# Editing a minibinder against a Rieske protein

Our target is a Rieske (2Fe-2S) protein from Psychroserpens.

Target sequence: MRFVIPKIQHLKKTLLMLPIFFLTNCGSDDNINNCNFLFNVGVNATLNLNLPEYSQLLFTSNSVYVPNQGNAGIYVTNVGNDNYRAWDAADPNHAPSSCSLLQIDGANVTCGCADQNEYSLFTGQSLGDQLQCGLKEYRVTLSGANLVISN

Starting binder: SLSKKEIKKYIKKVKKIVAKLKKQALDLFAEPEMADYKEEEKRILDLFDAFEKILNLPVDSDEDFQKLQAAIAQFIKDLDAELSELEAKQ

Backbone model:
């Protein structure tokens, strides 16, 4: 107790040293959701559908998670009729954080944050309440047995 | 707008401060009195792990830099909330 409270206070003081000088503006729209929370990072992944870790993608409504791409990884989903869609695994409706990795449940994903935002991996659109932003989508092309995800 | 060199220097400064914060958090949870706060420890360390990954994303435009500013603000908000909750439990 004696050493814990001072250490917490020291952490809080160090936290104030983080430089965020460029967030101030003329009092307009800092909190307006313009669907621009996620980073536009380069994505380039190739999934060989003959490999066991990707063979689930041969079946409609199945998905795989591809780590280390995009903001928080990528979900790739077979949406039927030889079509595939690829989505960033970060919730697009707030800044990326530790809880914002979308967690898969069947053909849907749910944000791990308190908002519990839910989306369809078929359409990228929110389920239940209409949210401002749909999932961030990446290009998918099929070349032989290889799915190429890119932007 | 900032140059690529200025953005790199800024990100290096942010990374140094975050590394200092993480060391202070580890020192805090090393105290014997913190042995019962394993869930709080996990949540705080998860905040650092997620934010460290964000700091490694490329920042190539003014838009990317604005997104980085929002992510820093979110990290500050989230860590301060966890620390305040932990302080209230003492």
């Amino acid at each position: 107790m004696r050493f814990v409270i001072p250490k917490i206070q020291h952490l809080k003081k160090t936290l104030l040293m983080l430089p965020i000088f460029f967030l101030t503006n003329c009092g307009s729209d800092d909190n307006i959701n313009n669907c621009n929370f996620l980073f536009n990072v380069g994505v380039n992944a190739t999934l060989n559908l003959n490999l066991p870790e990707y063979s689930q993608l041969l079946f409609t409504s199945n998905s795989v998670y591809v780590p280390n791409q995009g903001n928080a990884g990528i979900y790739v989903t077979n949406v039927g009729n030889d079509n595939y869609r690829a989505w960033d695994a970060a919730d697009p409706n707030h800044a990326p954080s530790s809880c914002s990795l979308l967690q898969i449940d069947g053909a849907n994903v749910t944000c791990g944050c308190a908002d519990q935002n839910e989306y369809s991996l078929f359409t990228g659109q929110s389920l239940g309440d209409q949210l401002q932003c749909g999932l961030k989508e990446y290009r998918v092309t099929l070349s032989g047995a290889n799915l190429v995800i890119s932007n | 707008s900032l140059s690529k060199k200025e953005i790199k220097k800024y990100i290096k400064k942010v990374k140094k401060i975050v590394a200092k914060l993480k060391k202070q958090a580890l020192d805090l949870f090393a105290e014997p009195e913190m042995a019962d706060y394993k869930e709080e420890e996990k949540r705080i360390l998860d905040l650092f792990d997620a934010f460290e990954k964000i700091l490694n994303l490329p920042v190539d435009s003014d838009e990317d830099f604005q997104k980085l500013q929002a992510a820093i603000a979110q990290f500050i908000k989230d860590l301060d909330a966890e620390l305040s909750e932990l302080e209230a439990k003492q």

Every structure and binding effect here is a computed prediction, and any of them could be mistaken.

## Round 1: L21A

We begin with L21A in the binder's first helix, where the leucine packs against target L11, T14 and L15. Compared with the incumbent, our best design so far and for now the starting one, predicted affinity is essentially unchanged.

Alanine only grazes target L11 and T14, and binder L28 loses touch with target L11. Perhaps the remaining interface is broad enough to absorb the loss. We keep leucine.

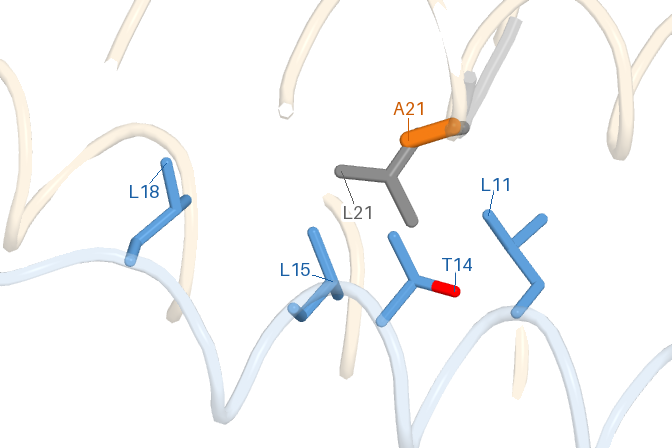
L21A beside target L11, T14, L15 and L18, with the old side chain gray, the new one orange and target residues blue. In every panel, a dashed line is a polar contact in that particular model; some don't hold up in repeat predictions, and the text doesn't count them.

## Round 2: L86M

Now take L86M in the binder's third helix, where the leucine just brushes target I8. Predicted affinity holds steady.

Methionine makes the same glancing contact, so this looks like an exchange of similar side chains at the margin. Binder E33 also loses its hydrogen bond to the backbone of target M1, at no apparent cost. The incumbent stays.

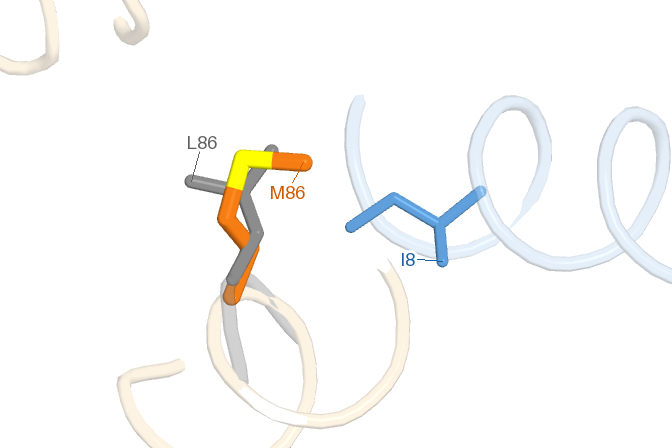
L86M next to target I8.

## Round 3: Q69V

Q69V, also in the third helix, replaces a glutamine that skims the target loop from P19 to F22. We see no real shift in predicted affinity.

Valine settles against target F22, and binder D27 gains a backbone hydrogen bond to target K7. A nonpolar group suits a phenylalanine neighbor, but these additions seem too modest to matter. Glutamine remains.

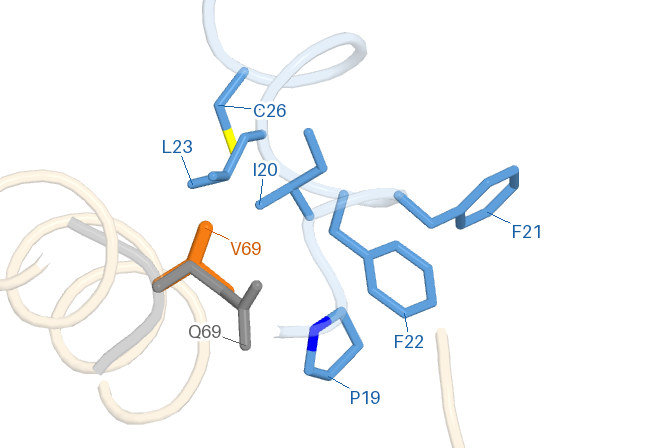
Q69V with target P19, I20, F21, F22, L23 and C26.

## Round 4: D27K

D27K reverses a charge in the first helix, where the aspartate lightly touches target K7. Predicted affinity stays level.

You might expect two lysines to repel, but they hardly meet, and both can probably turn toward solvent. The bond from binder E33 to target M1 drops out here too. We leave the edit behind.

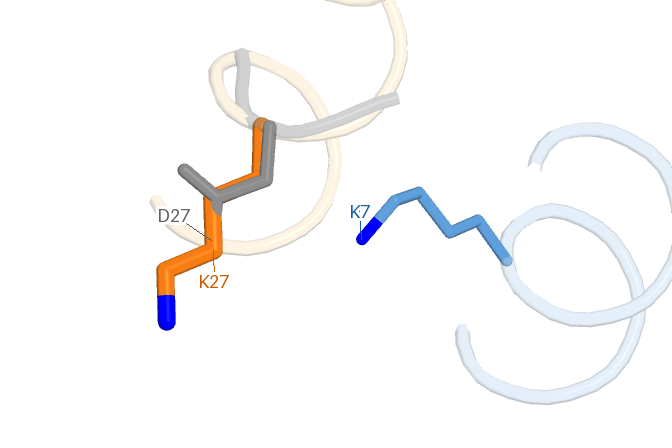
D27K near target K7.

## Round 5: V14A

With V14A we shorten a first-helix side chain that rests on target P19. The result is a tie in predicted affinity.

Alanine still reaches the proline, which suggests that a methyl group is enough here. Binder E33 again lets go of target M1, and the incumbent stands.

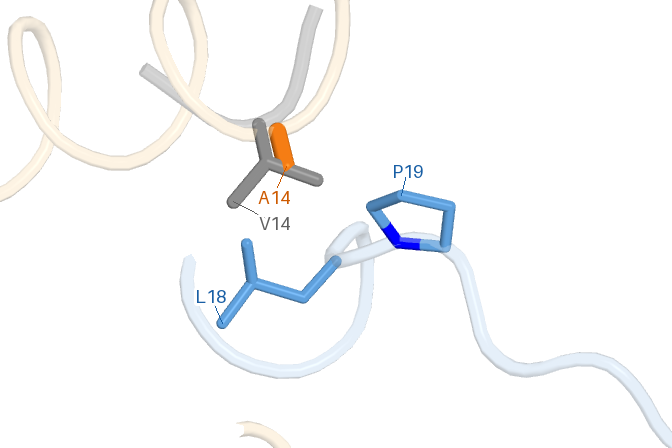
V14A alongside target L18 and P19.

## Round 6: I72M and A73K

Here we edit neighbors in the third helix, I72M and A73K. The isoleucine grazes target P19 and I20, while the alanine has no lasting contact. Together, the edits leave predicted affinity about where it was.

Methionine packs against target L18 and lysine forms a salt bridge with target D30, but binder L28 loses target K7. Gains and losses may cancel, or an exposed salt bridge may simply be worth little. Neither edit is kept.

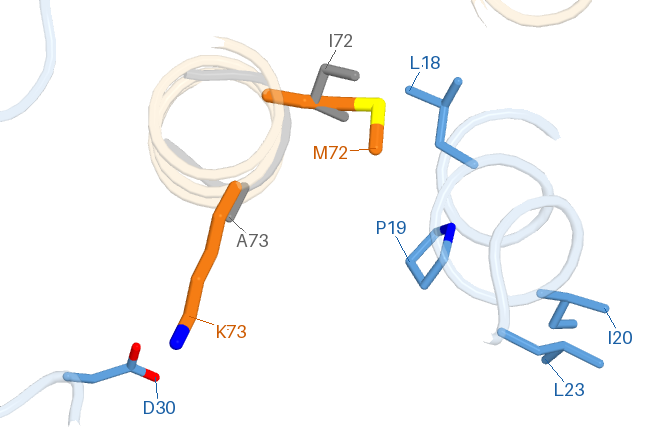
I72M and A73K among target L18, P19, I20, L23 and D30.

## Round 7: L21F and L28N

L21F and L28N both fall in the first helix. Binder L21 lies against target L11, T14 and L15, and binder L28 against target V4, K7, I8 and L11. Predicted affinity decreases sharply.

The variant has no reliable modelled placement, so we have no new contacts to read. Phenylalanine may crowd the target helix, and asparagine may put a polar amide against a greasy surface. We cannot separate the effects, and we discard both edits.

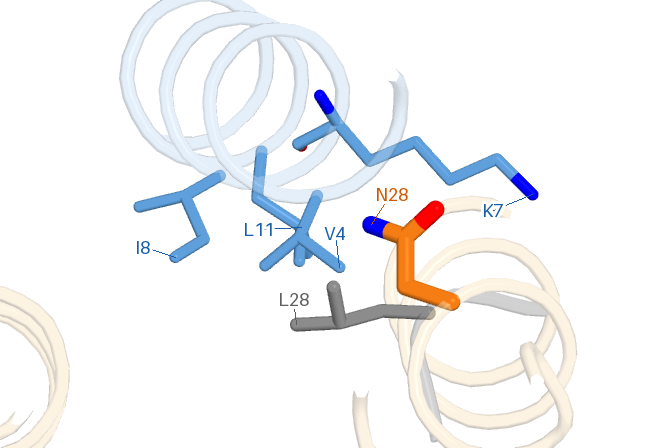
L28N overlaid on the incumbent's pose, with target V4, K7, I8 and L11.

## Round 8: V18F and Q24E

Staying in that helix, we combine V18F and Q24E. The valine barely reaches target L18. The glutamine hydrogen-bonds to target H10 and T14 and packs against both, as well as L11. There is no appreciable change in predicted affinity.

Glutamate preserves those contacts, plausibly because it has the same shape and also accepts hydrogen bonds. Phenylalanine finds no steady partner. Binder L21 shifts from target L11 to L18, binder A25 picks up target L11, and binder E33 loses its bond to target M1. We stay with the incumbent.

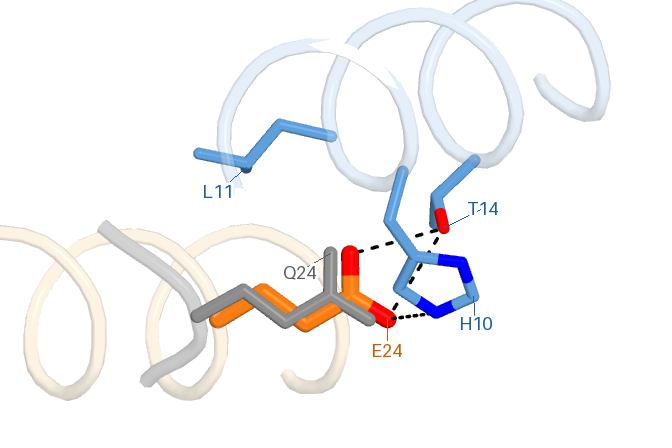
Q24E facing target H10, L11 and T14.

## Round 9: I76Y and L79E

Back in the third helix, we try I76Y and L79E. The isoleucine packs against target L15 and L18, and the leucine against target L15. The pair brings a large decrease in predicted affinity.

The complex can no longer be modelled with confidence. Burying a charge against leucine is costly, and tyrosine may be too bulky, so either edit could be responsible. Both are dropped.

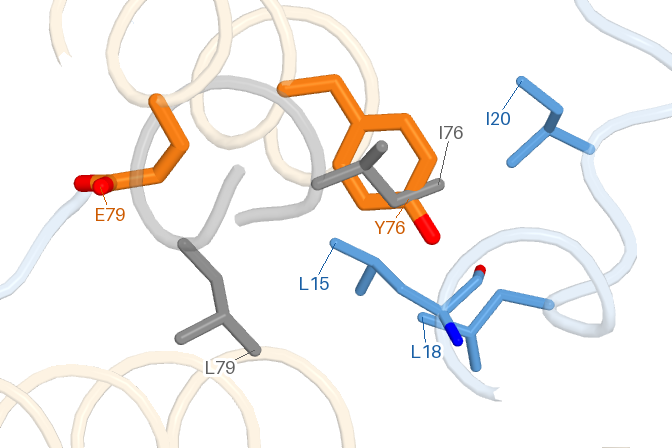
I76Y and L79E overlaid on the incumbent's pose, with target L15, L18 and I20.

## Round 10: E63D and D64E

E63D and D64E swap adjacent acids early in the third helix. Binder E63 hydrogen-bonds to target N36 and packs against it, while binder D64 brushes target F39. Predicted affinity increases.

D63 keeps the hydrogen bond without the packing, E64 still only brushes target F39, and binder K67 loses its packing on target F37. These contacts do not explain the gain, and this round alone cannot assign it to either edit. The double variant becomes the incumbent.

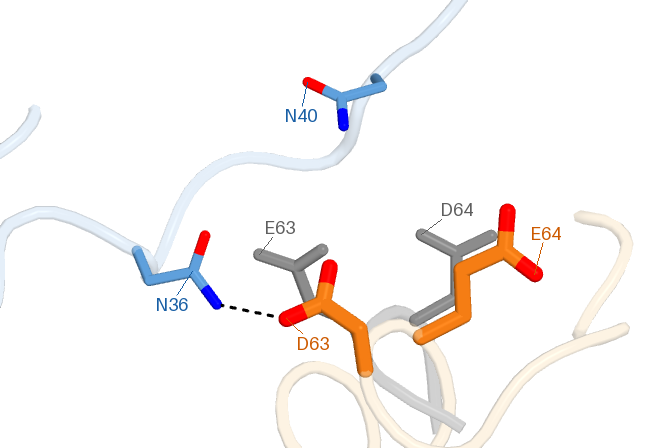
E63D and D64E near target N36 and N40.

## Round 11: D63E

Next comes D63E, which leaves binder E64 in place and lengthens the aspartate bonded to target N36. On this edit, predicted affinity decreases.

Glutamate keeps the bond and regains the packing, so more contact does not guarantee a better design. With E64 present, the shorter acid is favored, possibly because it gives up less flexibility to make the same bond. We keep D63 and E64.

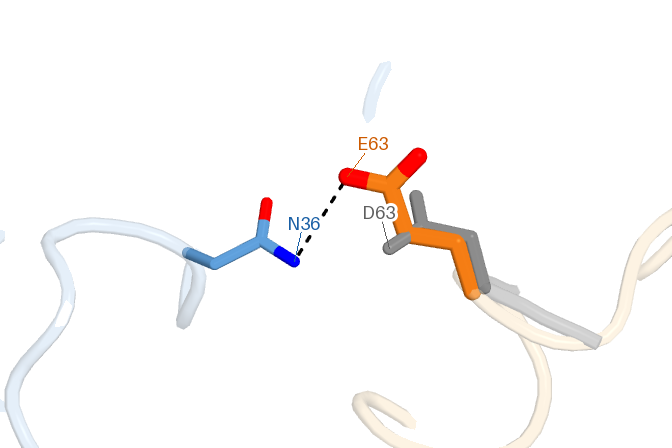
D63E beside target N36.

## Round 12: A50F

We move to the binder's second helix for A50F, where the alanine touches only target S98. We get an increase in predicted affinity.

The ring spreads across target P96, S97 and S98, although binder I54 loses target P96. Aromatic rings pack well against proline, and this one likely covers surface that alanine leaves open. F50 joins the incumbent.

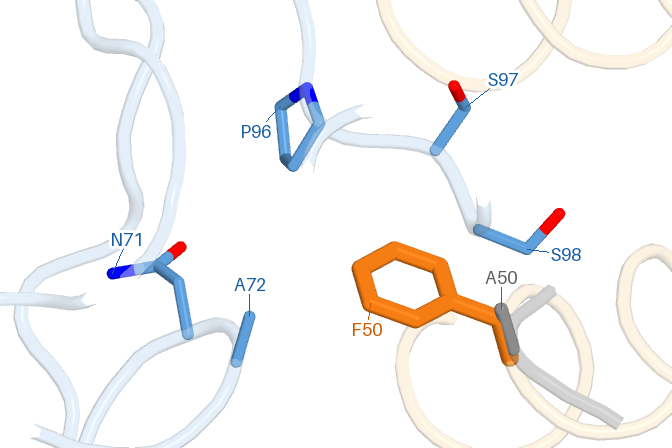
A50F with target N71, A72, P96, S97 and S98.

## Round 13: L57F

L57F sits in the loop after the second helix, where leucine packs against target F39 and V41. Predicted affinity increases with this edit.

Phenylalanine retains both partners and extends to target N71, and binder I54 recovers target P96. Binder A70 loses target F37, and binder Q90 loses target M1. The larger ring probably fills this mostly nonpolar patch more fully. We carry F57 forward.

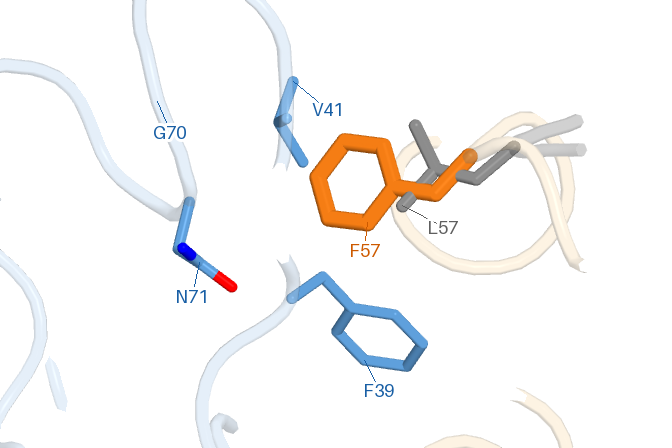
L57F against target F39, V41, G70 and N71.

## Round 14: Y10F

Y10F removes a hydroxyl in the first helix. In the incumbent, this tyrosine hydrogen-bonds to the backbone of target P19 and packs against target P19 and F21. Predicted affinity comes out much the same.

The ring keeps its packing, while the hydrogen bond goes, as does the contact between binder I72 and target I20. The hydroxyl seems to add little, perhaps because water can satisfy that backbone equally well. Tyrosine stays.

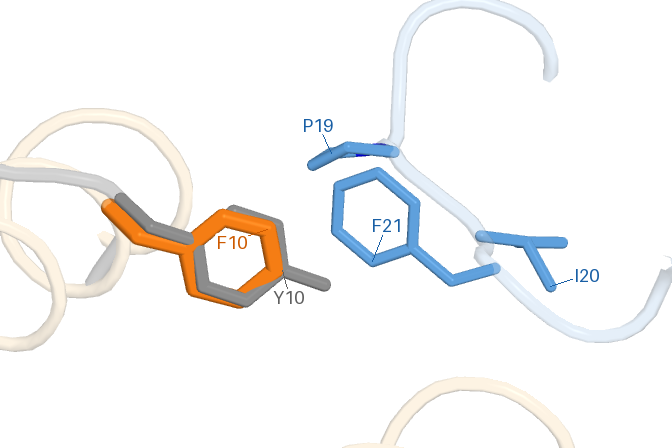
Y10F beside target P19, I20 and F21.

## Round 15: F50H

F50H exchanges one ring for another in the second helix. The incumbent's phenylalanine lies against target A72, P96, S97 and S98. Predicted affinity decreases steeply.

Histidine still covers target P96 through S98 and adds a hydrogen bond to the S97 backbone, but it misses target A72. Binder D27 also loses a salt bridge that the incumbent makes with target K7. The smaller, more polar ring likely pays more to shed water than its new bond returns. We retain phenylalanine.

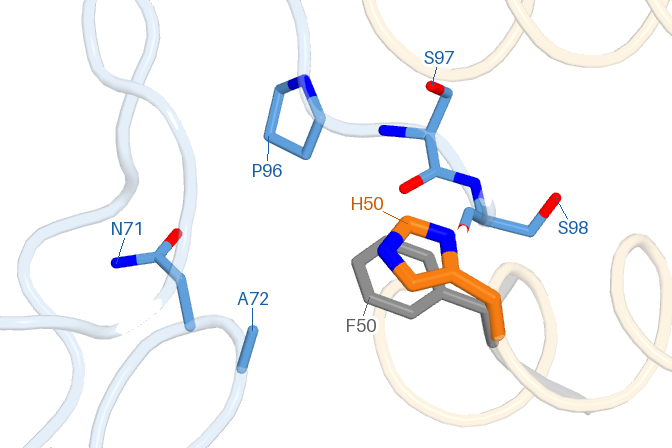
F50H with target N71, A72, P96, S97 and S98.

## A50F, L57F, E63D and D64E together

The best design overall carries these four edits. Its modelled interface is a confident one, and its predicted affinity is far above that of the start.

Final binder: SLSKKEIKKYIKKVKKIVAKLKKQALDLFAEPEMADYKEEEKRILDLFDFFEKILNFPVDSDDEFQKLQAAIAQFIKDLDAELSELEAKQ

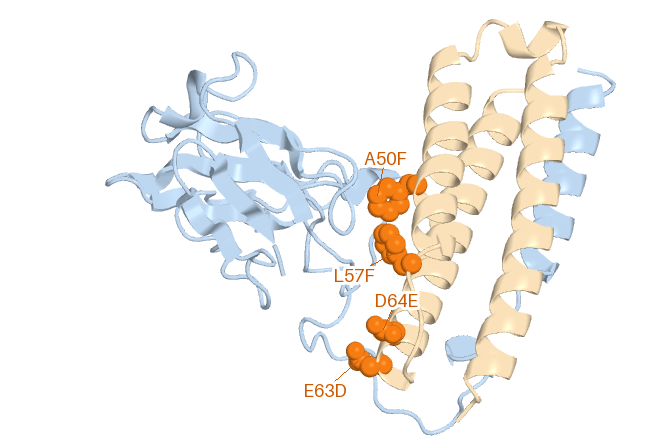
The whole final complex, with the target pale blue, the binder pale orange and the side chains that differ from the start as orange spheres.

So what does this target want? The predictions favor a nonpolar face along its N-terminal helix and the loop that follows, with binder L21, L28, I76 and L79 covering target V4, I8, L11, L15 and L18. Position 21 tolerates alanine, but avoid pairing bulk with polarity or charge at 21 and 28 or at 76 and 79.

They also favor phenylalanine at binder 50, over target A72 and P96 through S98, and at binder 57, against target F39, V41 and N71. At 50, alanine appears too small and histidine too polar. Beside target N36, they prefer aspartate to glutamate at binder 63, at least with E64 next door.

Binder Q24, E31, K67 and E87 supply polar contacts, though only Q24 is tested, and glutamate serves about equally there. The edits tried at binder 10, 14, 18, 27, 69, 72, 73 and 86 make little predicted difference. Against this target, the predictions favor well-fitted nonpolar rings at 50 and 57 over an added hydrogen bond or salt bridge.